# Reading a nanobody interface, one step at a time

Target, a UPF0033 domain-containing protein: MKVEVCEVGLGRYKLEILGLPCPYPTLYTIKTLEEIREGEVLEVIFDNQPSTKTIQEAVIKRGHEVLSVERLNEALWRIVIKKTSPRK

Starting nanobody (VHH): QVQLQESGGGLVQAGGSLRLSCAASGSISSFIFMGWYRQAPGKEREFVAAIFGSGTTVYADSVKGRFTISRDNAKNTVYLQMNSLKPEDTAVYYCAVFEDSPGFDEYWGQGTQVTVSS

The site on the target combines a loop, Pro21 to Pro23, with two helical stretches. One carries Tyr24, Thr26, Leu27, Ile30, Lys31 and Glu34, and the other carries Pro50, Lys53, Thr54, Glu57, Ala58, Lys61 and Arg62. The nanobody meets it with its CDR loops and part of its framework.

All structures and binding outcomes here come from computation, not measurement. Numbering is sequential along each chain, without an antibody scheme. Every substitution is made in the nanobody and judged against the current lead, initially the starting design.

## Step 1: V58D

Val58, in CDR2, rests against the target's Pro50. What happens with aspartate there?

Prediction: Binding is much weaker, and the substitution is dropped. No reliable bound arrangement emerges, so new contacts cannot be read. Proline's nonpolar ring probably offers nothing to repay a carboxylate for shedding water.

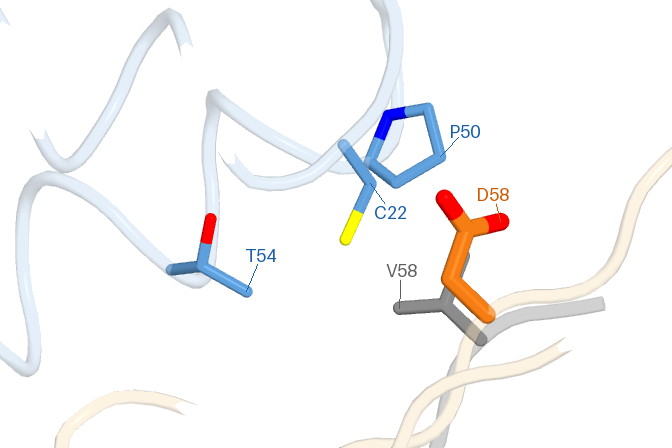
V58D beside Cys22, Pro50 and Thr54, with the old side chain gray, the new one orange and target residues blue. Each close-up shows one of several predicted models, with close polar atoms joined by dashes; the description keeps to bonds found in a majority of the models.

## Step 2: F104S

Phe104, in CDR3, lies across the target's Leu27, Ile30, Lys31 and Arg62. How does serine compare?

Prediction: It is inferior by the score and is not kept. Ser104 only grazes Leu27 and Lys31, and the nanobody's Ile32 loses Leu27. A new backbone hydrogen bond from Gly103 to the target's Lys31 apparently cannot replace the ring's broad nonpolar cover.

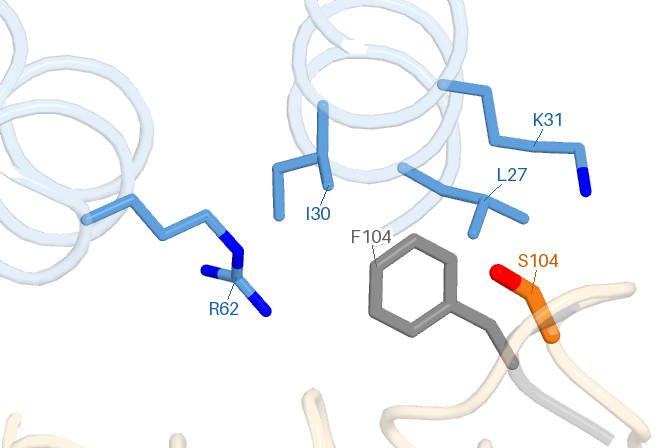
F104S with target residues Leu27, Ile30, Lys31 and Arg62.

## Step 3: S30G and I32L

In CDR1, Ser30 has no lasting target contact, while Ile32 touches the target's Leu27. What follows from glycine and leucine, respectively?

Prediction: The pair outperforms in silico and becomes the current lead. Gly30 stays out of contact, while Leu32 reaches the target's Ile30 as well as Leu27. Leucine branches farther from the backbone, which may suit this hydrophobic patch, but neither substitution is tested alone.

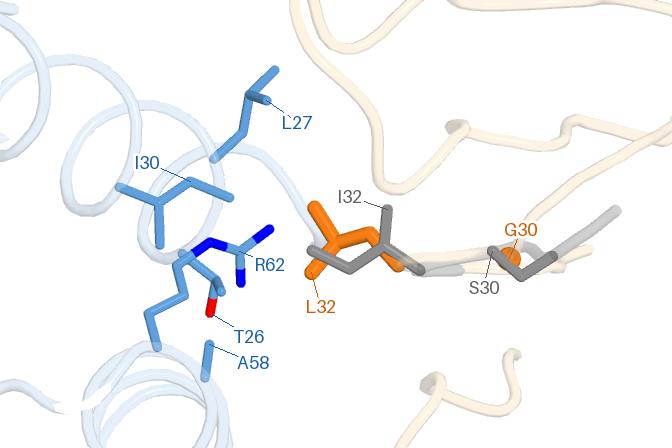
I32L and S30G, with the target's Thr26, Leu27 and Ile30 among the residues drawn.

## Step 4: F33Y and F52N

Phe33 (CDR1) and Phe52 (CDR2) both press on the target's Cys22 and Pro23, and Phe52 also meets Thr54. How do tyrosine at 33 and asparagine at 52 fare?

Prediction: A large predicted loss leaves the lead unchanged. Tyr33 touches Pro23 and Thr54, and Asn52 hydrogen-bonds to Glu57, but neither covers Cys22. Nearby CDR2 residues gain contacts, while Ser54 loses the target's Glu57 and Asp100 loses its Lys61. Removing nonpolar cover from the loop may be responsible, though the two effects cannot be separated.

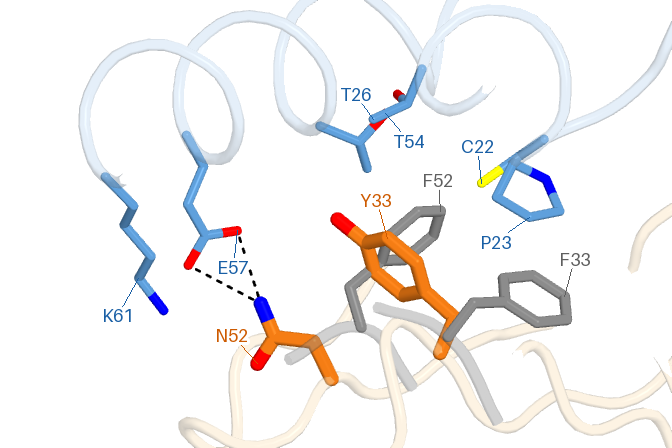
F52N and F33Y near the target's Cys22, Pro23, Thr54 and Glu57.

## Step 5: V58D

In the current lead, Val58 touches the target's Cys22 as well as Pro50. What does aspartate do in this setting?

Prediction: The design is predicted to bind far worse and is discarded. Asp58 keeps Pro50 but loses Cys22, and Ser54 no longer nestles against the target's Glu57. A charge on a nonpolar surface is again the likely cost.

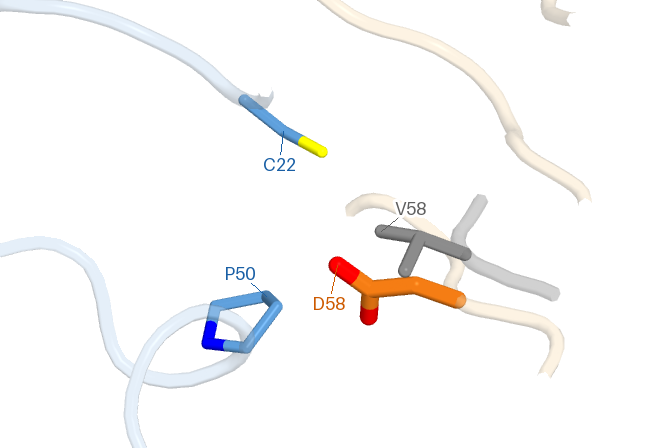
V58D alongside the target's Cys22 and Pro50.

## Step 6: S101G

Ser101, in CDR3, makes no persistent contact with the target. What is the effect of glycine?

Prediction: The variant underperforms in silico, so serine stays. Gly101 also makes no steady contact, leaving the result unexplained by the interface. Extra loop flexibility is one possibility.

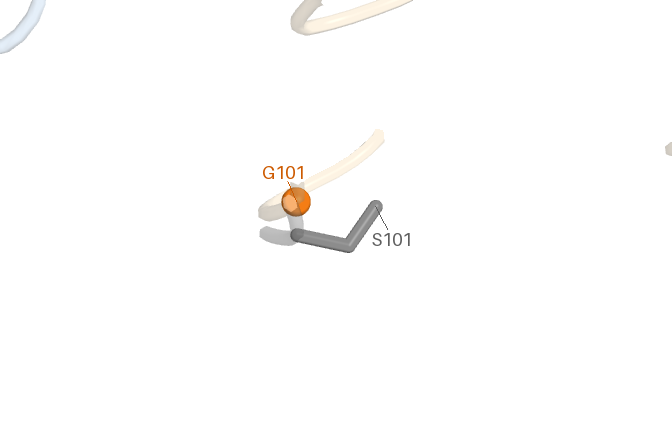
S101G, with no target residue near enough to draw.

## Step 7: F33S and V58D

Phe33 sits on the target's Cys22 and Pro23, and Val58 on its Cys22 and Pro50. What results from serine at 33 with aspartate at 58?

Prediction: The two designs are about level by the score, and the lead stands. Ser33 only brushes Pro23, while Asp58 retains both neighbors. The nanobody's Leu32, Phe47 and Glu106 gain packing on Pro23, Pro21 and Tyr24, respectively, while Phe98 loses Leu27 and Ser54 loses its packing on Glu57. Since V58D alone is so costly, F33S appears to offset it.

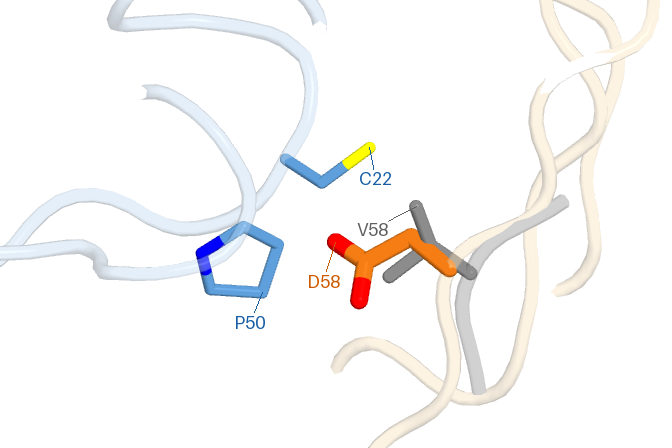
V58D with target residues Cys22 and Pro50.

## Step 8: G53S

Gly53, in CDR2, has no regular partner on the target. How does adding a serine side chain affect the design?

Prediction: Predicted binding is weaker, and glycine remains. Ser53 makes only glancing contact with the target's Lys61, and neighboring Ser54 stops packing against Glu57. The loop may need a backbone shape that glycine adopts more easily.

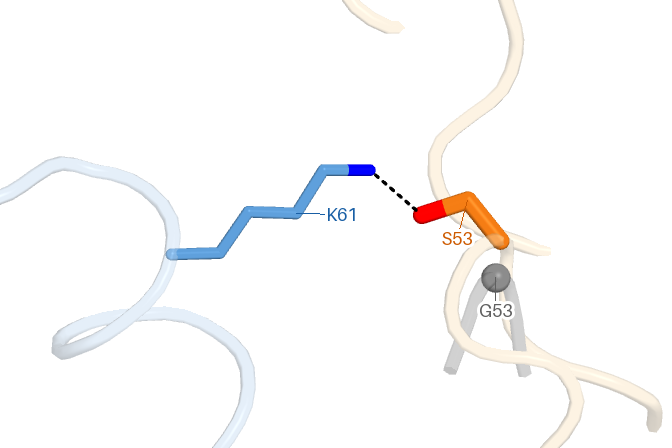
G53S next to the target's Lys61.

## Step 9: V58D and S101G

Val58 contacts the target's Cys22 and Pro50, while Ser101 has no steady partner. What happens when they become aspartate and glycine together?

Prediction: The combination is far inferior by the score and is set aside. The model finds no dependable placement for the nanobody. Each substitution is unfavorable alone, and neither seems to relieve the other.

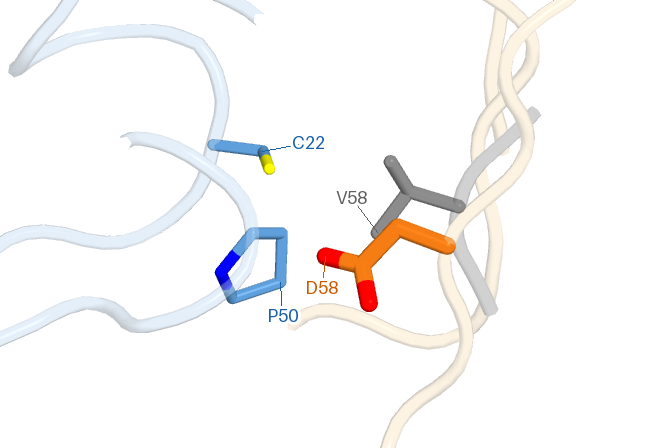
V58D near the target's Cys22 and Pro50.

## Step 10: G53S and V58D

Gly53 lacks a stable contact, and Val58 leans on the target's Cys22 and Pro50. How does CDR2 respond to serine at 53 plus aspartate at 58?

Prediction: Modelled binding is much weaker, so the lead holds. The bound position is too uncertain to assign contacts, but the result agrees with the separate losses from these substitutions.

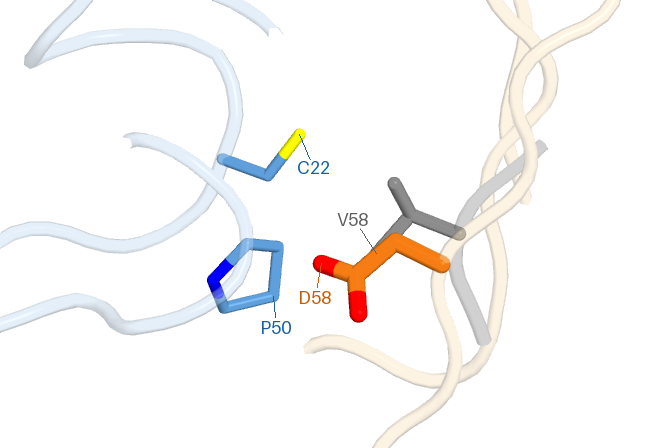
V58D shown with Cys22 and Pro50 of the target.

## Step 11: F33L and F98Y

Phe33 touches the target's Cys22 and Pro23, while Phe98, in CDR3, meets its Pro23, Tyr24 and Leu27. What comes of leucine at 33 and tyrosine at 98?

Prediction: The pair underperforms badly in silico and is not retained. No trustworthy complex forms in the model. Tyrosine's hydroxyl might fit poorly in these largely nonpolar surroundings, but either substitution could be responsible.

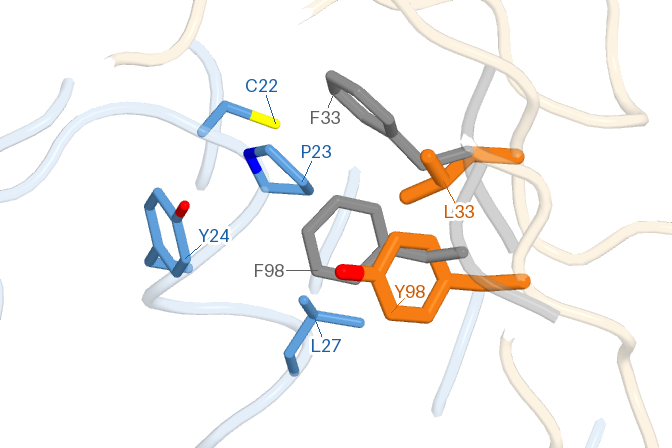
F98Y and F33L with the target's Cys22, Pro23, Tyr24 and Leu27.

## Step 12: L32Y and S54H

Leu32 contacts the target's Leu27 and Ile30. Ser54, in CDR2, lies against its Glu57 and hydrogen-bonds to it. How do tyrosine at 32 and histidine at 54 compare?

Prediction: They bring a large predicted loss and are dropped. Tyr32 keeps only Leu27, and His54 has no lasting contact. The nanobody's Phe52 leaves Cys22 and Pro23, and Thr56 leaves Lys53, although Phe47 gains Pro50 and Val58 gains Thr54. One or both larger side chains may be shifting the binder.

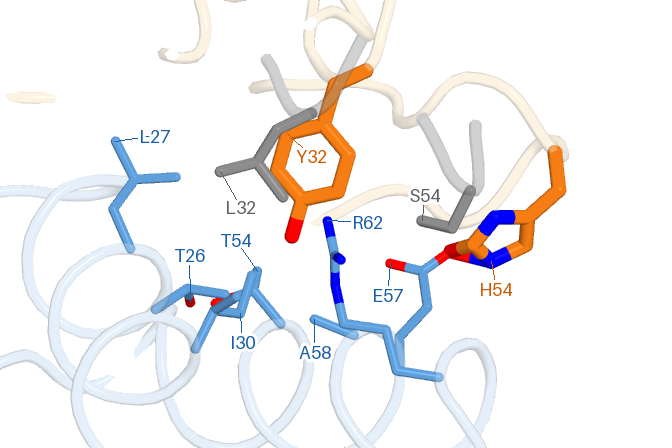
L32Y and S54H near target residues Leu27, Ile30 and Glu57.

## Step 13: D100Y and F104Y

In CDR3, Asp100 forms salt bridges with the target's Lys61 and Arg62, and Phe104 spans its Leu27, Ile30, Lys31, Glu34 and Arg62. What if both become tyrosine?

Prediction: This design is predicted to bind much worse, and the lead is unchanged. Tyr100 gives up the salt bridges to touch Ile30 and hydrogen-bond to Glu34, while Tyr104 retains only Leu27. Lost charge pairing and competition between the rings are both plausible causes.

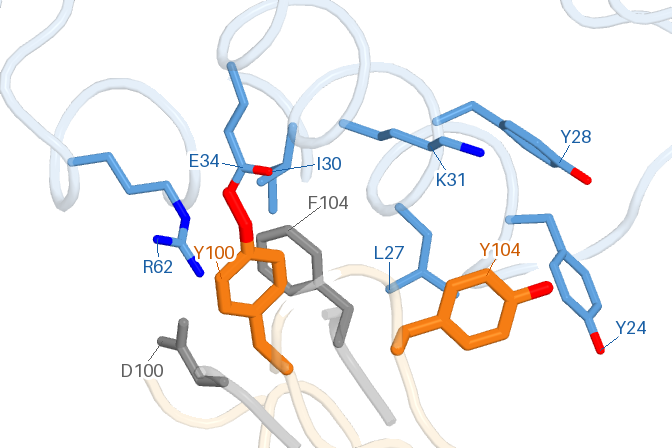
F104Y and D100Y with the target's Leu27, Ile30, Lys31, Glu34 and Arg62.

## Step 14: F33S

Phe33 rests on the target's Cys22 and Pro23. What does serine do on its own?

Prediction: Predicted binding is stronger, making this the current lead. Ser33 scarcely reaches Pro23, and the nanobody's Glu106 gains packing on Tyr24. Meanwhile Phe98 loses Leu27, Asp100 loses Lys61, and Ser54 loses its packing on Glu57. These contacts do not explain the gain, though a small residue may ease crowding around the target's loop.

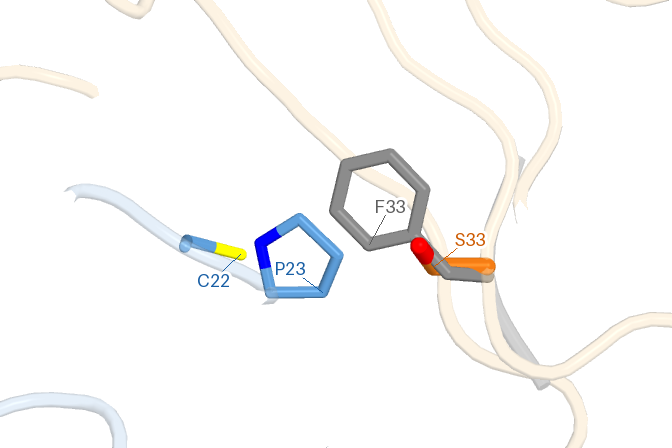
F33S beside the target's Cys22 and Pro23.

## Step 15: G103P

Gly103, in CDR3, has no steady contact with the target. How does proline fare there?

Prediction: It is superior by the score and joins the current lead. Pro103 has no steady contact either, but neighboring Pro102 now meets the target's Glu34. Asp100 regains its salt bridge with Lys61 and trades the one with Arg62 for a backbone hydrogen bond. Proline probably steadies the loop in a shape that suits the site.

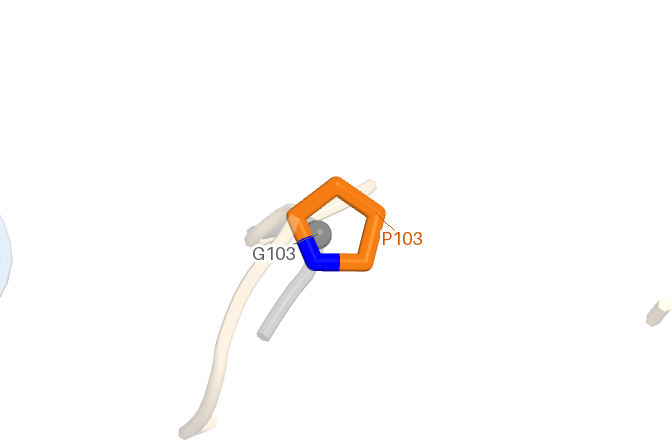
G103P, with no target residue close enough to appear.

## Step 16: F104W

Phe104 now covers the target's Leu27, Ile30, Lys31 and Glu34. What does tryptophan's larger ring system do?

Prediction: Predicted binding is essentially unchanged, and phenylalanine stays. Trp104 touches the same residues. The nanobody's Leu32 gains Pro23, while Pro102 loses Glu34. The patch seems to accept extra bulk without rewarding it.

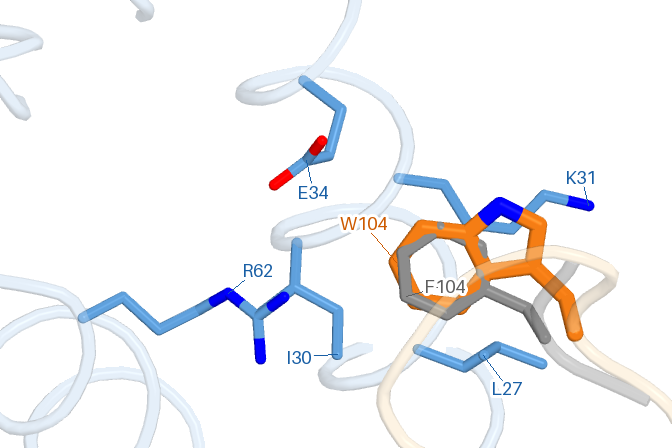
F104W with target residues Leu27, Ile30, Lys31 and Glu34.

## Step 17: S33N

Ser33 makes only faint contact with the target's Pro23. How does asparagine compare?

Prediction: The substitution brings a predicted loss and is not kept. Asn33 packs more fully against Pro23, but its larger, polar amide may crowd the loop or lose water without finding a hydrogen-bond partner.

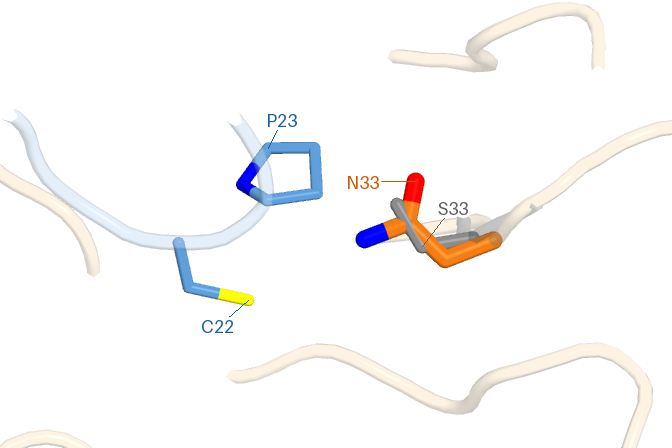
S33N near the target's Cys22 and Pro23.

## What this target wants from a binder

The best design overall comes from step 15 and carries S30G, I32L, F33S and G103P. It is predicted to bind far better than the starting nanobody, with a confidently modelled interface.

Final sequence: QVQLQESGGGLVQAGGSLRLSCAASGSISGFLSMGWYRQAPGKEREFVAAIFGSGTTVYADSVKGRFTISRDNAKNTVYLQMNSLKPEDTAVYYCAVFEDSPPFDEYWGQGTQVTVSS

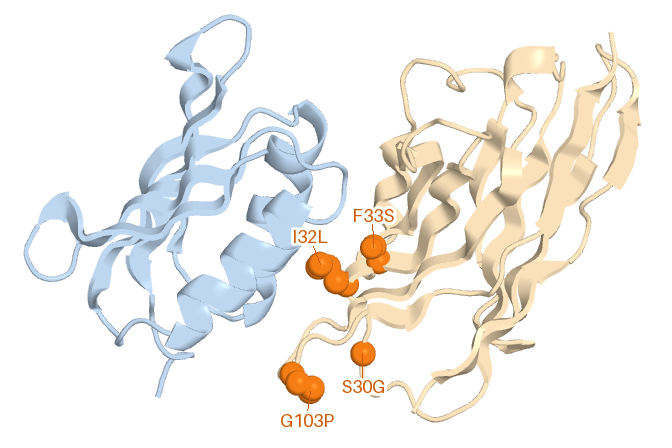
The final complex, with the target pale blue, the binder pale orange and side chains that differ from the start as orange spheres.

The predictions favor nonpolar cover across the target's loop and adjoining helix. Binder residues Phe47, Phe52 and Phe98 surround Cys22, Pro23 and Tyr24, and Val58 meets Pro50. Leu32 and an aromatic residue at 104, phenylalanine or tryptophan, share Leu27 and Ile30.

Polar partners complete the modelled interface. The binder's Ser54 and Thr56 hydrogen-bond to Glu57, Asp100 pairs with Lys61, Tyr37 bonds to the Cys22 backbone, and Glu106 bonds to Tyr24. Tyr37, Phe47, Thr56 and Glu106 are never varied, and Phe52, Ser54, Phe98 and Asp100 change only in pairs, so their individual importance is less certain.

The predictions also favor small serine at binder position 33, glycine at 53, serine at 101 and proline at 103, although none makes much direct contact. They argue against aspartate at 58, shrinking 104 to serine, and enlarging Ser33 merely to touch more of the target.